Interviewer: What is the target?

Designer: A thioredoxin-dependent peroxiredoxin from Tropheryma whipplei, one of a family of enzymes that reduce peroxides. The binder is a nanobody.

Interviewer: Here are the starting sequences.

Target: MGGIVSNQVLPKGSFAPDFELVDQNGATVVLSEVAAKKDVVLFFFPLAFSGICTDELIQVRDSLDSFKSFEVFALSVDSKFTLRAYSESQGFSFALLSDFWPHGGVAKQFGAFLEDVGVASRSTFIVGKDLKIKASFFSGIHEPRDFSEIRAALAS

Nanobody: QVQLVESGGGLVQAGGSLRLSCAASGFTSSNYVEAWYRQAPGKEREWVAAIFTRNGVTRYADSVKGRFTISRDNAKNTVYLQMNSLKPEDTAVYYCNVQGISGGGLFETYWGQGTQVTVSA

Modelled complex:
Amino acid sequence: MGGIVSNQVLPKGSFAPDFELVDQNGATVVLSEVAAKKDVVLFFFPLAFSGICTDELIQVRDSLDSFKSFEVFALSVDSKFTLRAYSESQGFSFALLSDFWPHGGVAKQFGAFLEDVGVASRSTFIVGKDLKIKASFFSGIHEPRDFSEIRAALAS
Amino acid sequence: QVQLVESGGGLVQAGGSLRLSCAASGFTSSNYVEAWYRQAPGKEREWVAAIFTRNGVTRYADSVKGRFTISRDNAKNTVYLQMNSLKPEDTAVYYCNVQGISGGGLFETYWGQGTQVTVSA
């Protein structure tokens, strides 16, 4: 049985699939176009307004110095309207991308979709200009990310 | 099942050109990334170029930018690597590779058998 393990994220050294999503304001983001200019950090998260998600994204917001050489995106299955309200409520300066339809389609391509609960995992991807994954990290829905390992990967 | 067959390798003088082909069959998933890798004797396998099937985006290792071009013929399900301005340092076995997340959520990677490219001074 090649059972579905929805938490197998794309590994370091593999390629990030391209995607086209809208951010919270309806602006189009194409991964390959953004990556051509700057390395990218992708923060998948389950749902806007939940406690762990909010704590983590506030940490990103408050430590942008660590990400200055990167374009930062957070991605969830929320609609762009929910993400806009979320961003405004917390003052996020990075874009939030709507993986609403097809539901979790981008998260699935990254191995970051939790089929049992229908939301993204707390997975993080660092993507180079060549679209190679420089680092990837998985955390489940109830486990916060380890930002120390993420920051270490950003510095290398 | 999944089969990747490289061809087009050979011996060429420095400054010359070769075109490698990778014919693919037996794929059961879409949105895979197709790539070329190479391995010289005594060295680790290294990535050379990639093409993203969905939209035709391409990427290249710095050592080959401007000299190598990856492309795809969708009708023949074949990926090409056009290698121009070849240098002795390009001597290696070249491998075709396909990778991605399957519909079952598992990372899959497939390799061809390799084709030898030898560039003489």

Where is the site?

Designer: It centres on target Phe15, surrounded by nanobody Val33, Trp47, Ala50 and Phe52, numbering sequentially along each chain. CDR2 reaches target Asp18, Ser32 and the loop and strand around Asp130, while CDR3 lies near the target's N-terminus. All structures and effects here come from computer predictions of the interface, with nothing measured. Each mutant is compared with its parent, the best design so far.

Interviewer: What happens with R59S in CDR2 and L106F in CDR3?

Designer: Predicted affinity decreases sharply. In the parent, Arg59 hydrogen-bonds to the backbone of target Ser32 and Lys129 and rests against Asp130 and Leu131, while Leu106 touches target Val5. The mutant cannot be placed reliably, and this pair alone doesn't show which mutation is responsible.

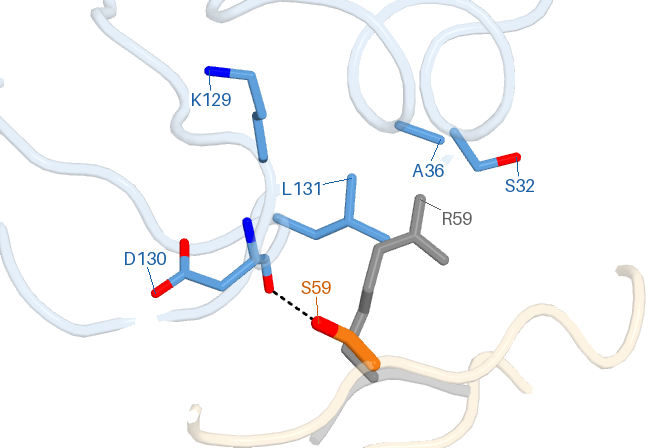
R59S beside target Ser32, Lys129, Asp130 and Leu131, with the old side chain gray, the new one orange and target residues blue. Each close-up shows one of several predicted models, with close polar atoms joined by dashes; the text follows the consensus of the predictions, so the two can differ.

Interviewer: And R59S by itself?

Designer: It is predicted to be severely damaging, again leaving no dependable pose. Serine is probably too short to bridge the backbone of target Ser32 and Lys129 as arginine's long, hydrogen-donating side chain does.

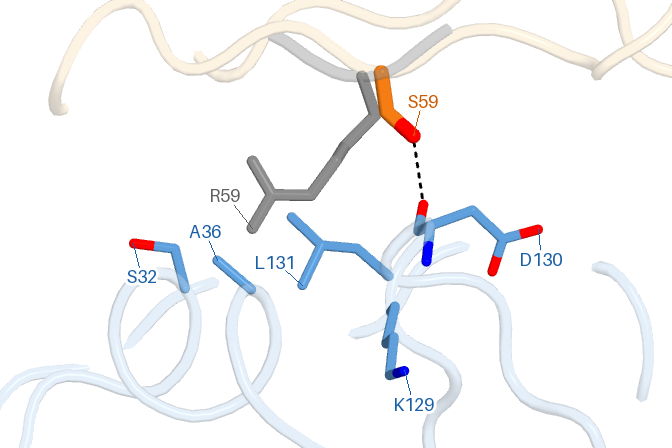
R59S with target Ser32, Ala36, Lys129, Asp130 and Leu131.

Interviewer: How about R54L and R59Y in CDR2, with G105N in CDR3?

Designer: This is expected to be a weaker binder. Tyr59 keeps contact with target Leu131 but loses arginine's hydrogen bonds, and Val57 leaves target Ser32. Leu54, like the arginine before it, only grazes the target. Gly105 brushed target Gln8, whereas Asn105 meets Gly111 and bonds to the Phe113 backbone. Phe52 also gains target Pro17. I suspect the losses around position 59 outweigh these gains.

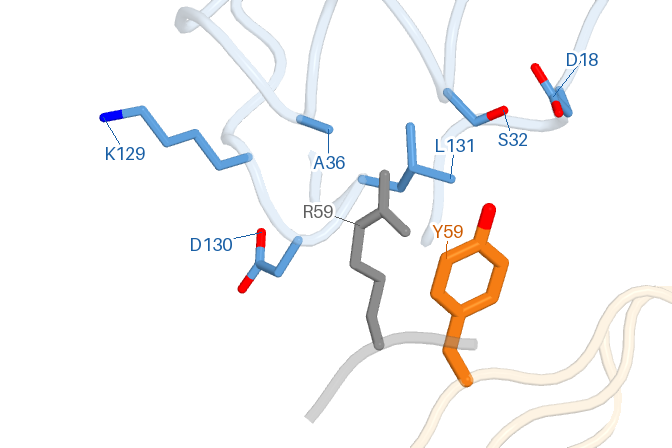
R59Y among target Asp18, Ser32, Lys129, Asp130 and Leu131.

Interviewer: What about N31K and V33L in CDR1, with F107Q in CDR3?

Designer: The predicted effect is strongly negative, and no trustworthy complex emerges. In the parent, Asn31 skims target Gln109, Val33 sits against target Phe15, and Phe107 covers target Leu10, Pro11 and Ser14. Leucine might crowd Phe15, or polar glutamine might cover that largely nonpolar patch poorly, but the mutations can't be separated.

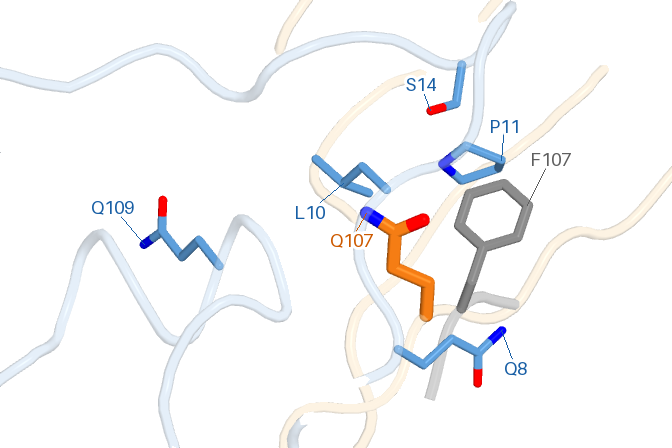
F107Q laid onto the parent's pose, near target Leu10, Pro11 and Ser14.

Interviewer: What does V57R do in CDR2?

Designer: It is expected to reduce affinity greatly. Val57 nestles against target Ser32, and with arginine the binding position becomes uncertain. A long, charged side chain may not fit where compact valine sits, close to Arg59.

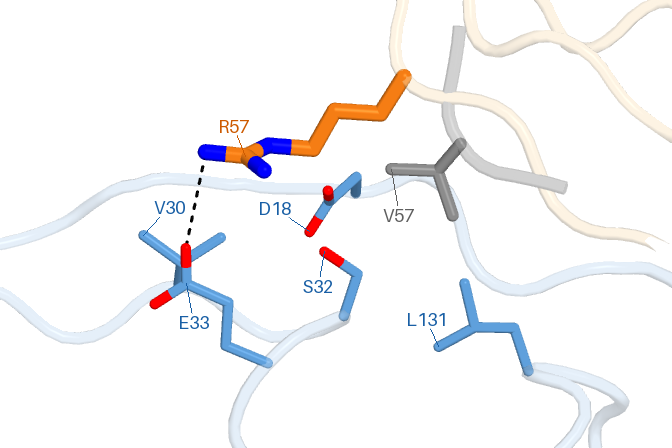
V57R near target Asp18, Val30, Ser32, Glu33 and Leu131.

Interviewer: And L106Y in CDR3?

Designer: That is predicted to be tolerated, with no real change. Tyrosine leans on target Val5 just as leucine does, so the ring seems to add nothing. The parent stays.

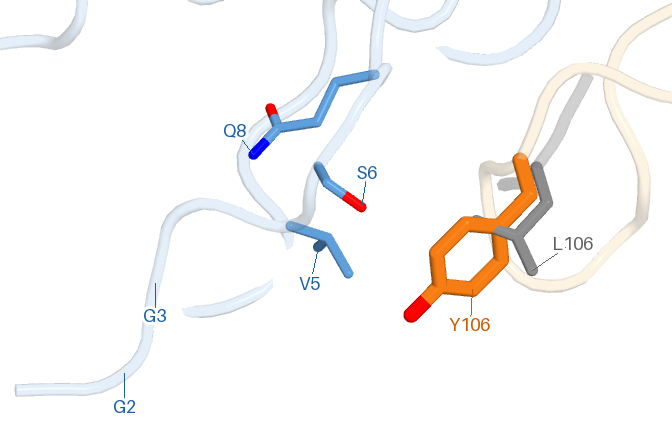
L106Y near target Gly3, Val5, Ser6 and Gln8.

Interviewer: What if R54Y, R59G and L106F are combined?

Designer: Predicted affinity decreases steeply, with no credible pose. The parent's Arg54 has only glancing contact with target Asp18 and Gln109, and an aromatic at 106 has already been tolerated. That makes Gly59, with no side chain to reach target Ser32 and Lys129, the likeliest cause.

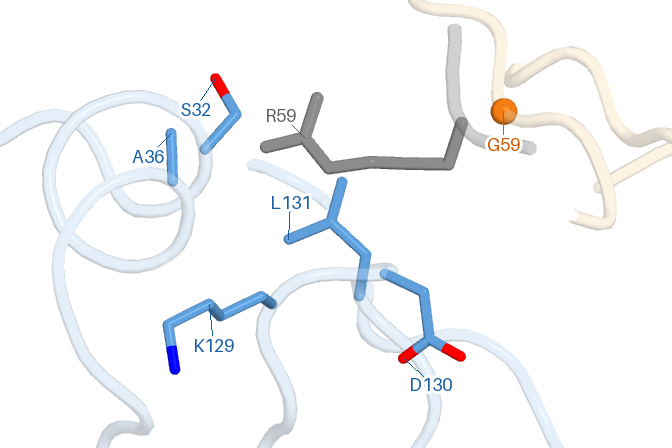
R59G with target Ser32, Ala36, Lys129, Asp130 and Leu131.

Interviewer: How do L106Q, F107M and E108Y fare together in CDR3?

Designer: They are expected to enhance affinity, and this mutant becomes the parent. Position 106 moves from target Val5 to Ile4 and Asn7. Met107 keeps phenylalanine's contacts, adds target Val5, and forms backbone-to-backbone hydrogen bonds with Val5 and Ser6. Tyr108 meets target Ile4, where glutamate had no steady partner, and Thr109 pairs with the backbone of target Gly3. Elsewhere, Ala35 reaches target Phe15 and Tyr37 bonds to target Lys132.

CDR3 now appears to pair with the target's N-terminal strand as in a beta sheet. That could explain the gain, though no single mutation can claim it.

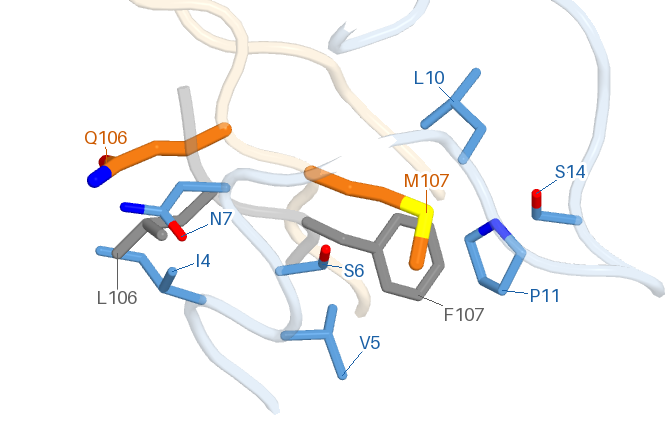
F107M and L106Q along target Ile4, Val5, Ser6, Asn7, Leu10, Pro11 and Ser14.

Interviewer: What does M107Y do to this parent?

Designer: Its predicted effect is negative. Tyrosine keeps all of methionine's contacts, so nothing local explains the drop. Farther away, Ala35 loses target Phe15 and Tyr37 loses its bond to target Lys132, perhaps reflecting a shift in how the nanobody sits.

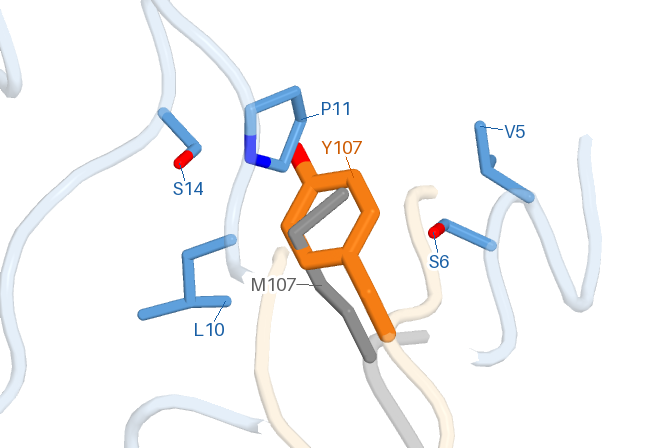
M107Y against target Val5, Ser6, Leu10, Pro11 and Ser14.

Interviewer: And F52D in CDR2, with M107T and T109N in CDR3?

Designer: That is expected to be a far weaker binder, and its placement is unreliable. In the parent, Phe52 touches target Phe15 and Leu131, while Met107 and Thr109 hold the N-terminal strand. Aspartate could be repelled by target Asp18, and threonine may be too small to cover Leu10 and Pro11. Asparagine also favors strands less than threonine does. Any of these might contribute.

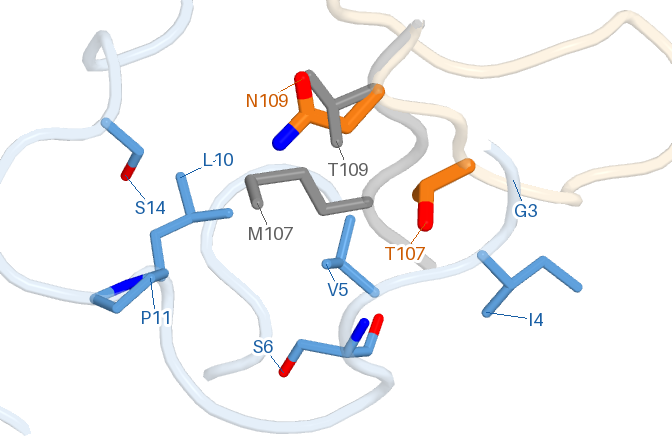
M107T and T109N laid onto the parent's pose, beside target Gly3 to Ser6, Leu10 and Pro11.

Interviewer: What about F52Q in CDR2 and S102N in CDR3?

Designer: The pair is predicted to be advantageous and is carried forward. Gln52 gives up phenylalanine's contacts with target Phe15 and Leu131, lies against Pro17 and Asp18, and hydrogen-bonds to the backbone of Ala16 and Asp18. Asn102 just brushes target Ile4, where serine had no stable contact. The gain comes despite losing the Tyr37 bond to target Lys132 and a salt bridge from Arg54 to target Asp18. Glutamine's neutral amide suits exposed backbone, making it the likelier contributor, but it isn't tested alone.

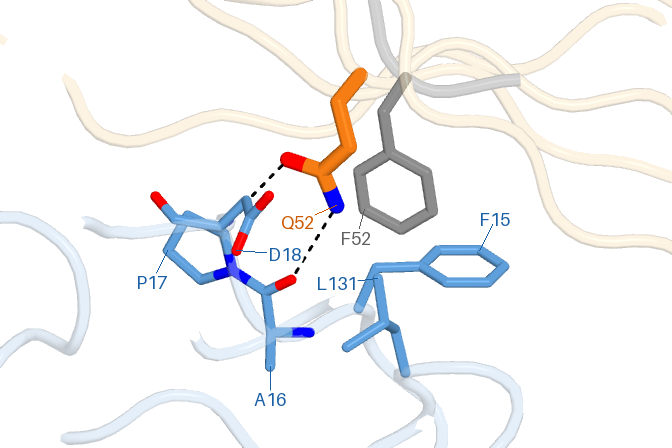
F52Q with target Phe15, Ala16, Pro17, Asp18 and Leu131.

Interviewer: How about A50S and R59I, both in CDR2?

Designer: They are predicted to be highly damaging. Ser50 still touches target Phe15, though it brings a hydroxyl into nonpolar surroundings. Ile59 keeps target Asp130 and Leu131, but its side chain cannot hydrogen-bond. Tyr37 gains target Phe15, while Trp47 loses target Lys132. Either mutation may matter, but the result suggests that nonpolar contact cannot replace arginine's bonds.

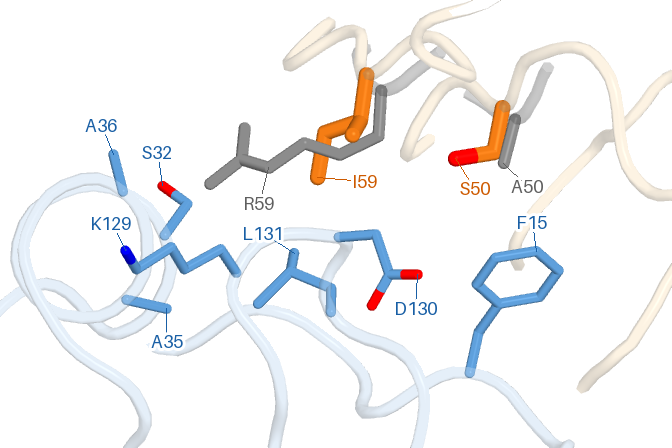
R59I and A50S near target Phe15, Ser32, Lys129, Asp130 and Leu131.

Interviewer: What does M107Y do now that Gln52 and Asn102 are present?

Designer: Predicted affinity increases, giving a new parent. Tyr107 again keeps methionine's contacts, and this time neighboring Ile101 gains target Phe110 and Gly111. The earlier parent had a Tyr37 bond to lose, whereas this one already lacks it. The contacts don't fully explain the reversal, but tyrosine's value evidently depends on the surrounding sequence.

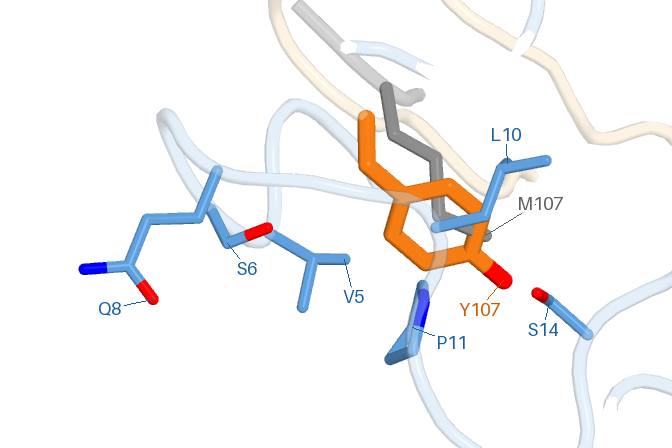
M107Y beside target Val5, Ser6, Gln8, Leu10, Pro11 and Ser14.

Interviewer: And I101V with Y108E in CDR3?

Designer: The predicted effect is neutral, so the parent is kept. The shorter Val101 loses target Phe110 but retains Leu10, Gln109 and Gly111. Glu108 touches target Ile4 as tyrosine does. Unless the effects cancel, neither the extra methyl nor the ring seems essential.

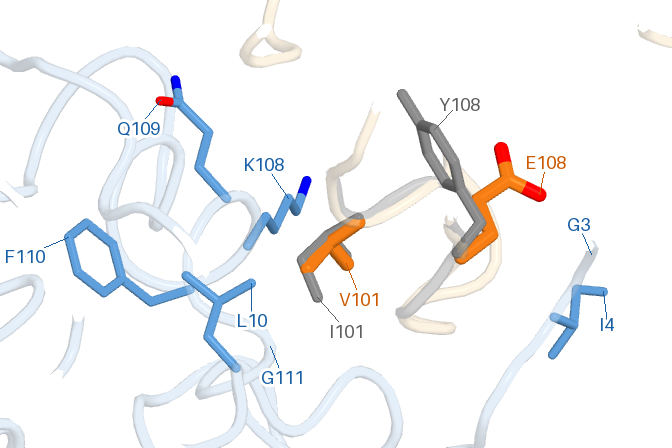
I101V and Y108E with target Ile4, Leu10, Gln109, Phe110 and Gly111.

Interviewer: What does R59S do in this parent?

Designer: It is expected to reduce affinity. Ser59 touches target Asp130 and bonds to its backbone, but loses Ser32, Lys129 and Leu131. Gln99 also loses its packing against target Phe15. The complex can still be placed, perhaps because the other contacts now support it better, yet serine apparently cannot match arginine's reach.

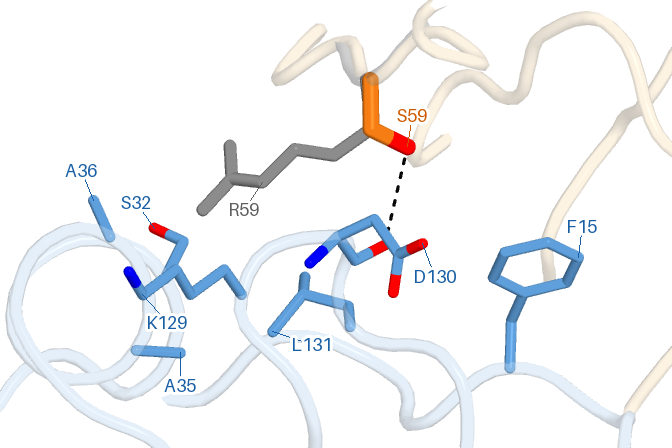
R59S near target Phe15, Ser32, Lys129, Asp130 and Leu131.

Interviewer: Which design is best overall?

Designer: The one carrying F52Q, S102N, L106Q, F107Y and E108Y. It is expected to be a much stronger binder than the start, and its interface is modelled with confidence.

Final nanobody: QVQLVESGGGLVQAGGSLRLSCAASGFTSSNYVEAWYRQAPGKEREWVAAIQTRNGVTRYADSVKGRFTISRDNAKNTVYLQMNSLKPEDTAVYYCNVQGINGGGQYYTYWGQGTQVTVSA

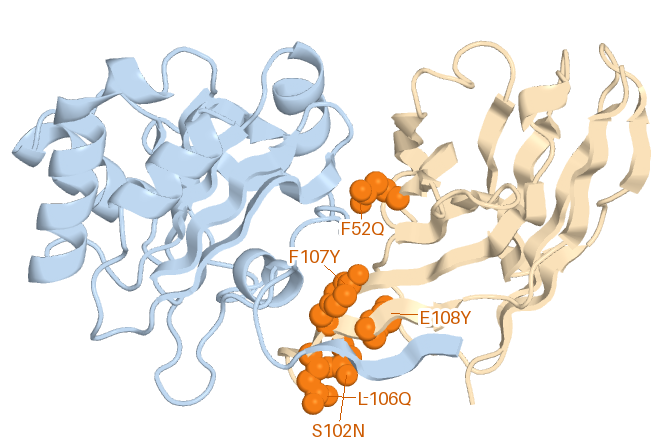
The whole final complex, with the target pale blue, the nanobody pale orange and side chains that differ from the start as orange spheres.

Interviewer: So what does this target want from a binder?

Designer: The predictions favor arginine at 59, reaching the backbone of target Ser32 and Lys129, with compact Val57 beside it. They favor keeping Val33, Trp47, Ala50 and Gln99 around target Phe15, and probably a neutral amide at 52 to bond to the backbone of target Ala16 and Asp18.

They also favor a backbone that pairs with the target's N-terminal strand through nanobody positions 107, 109 and 111. Position 107 suits a large, mostly nonpolar side chain over target Leu10 and Pro11, with the choice of methionine or tyrosine depending on context. Position 101 accepts isoleucine or valine, and 106 and 108 look permissive.

The clearest things to avoid are losing Arg59 and putting arginine at 57. Aspartate at 52, smaller polar residues at 107 and changes at 33 or 50 also look risky, though they appear only alongside other mutations.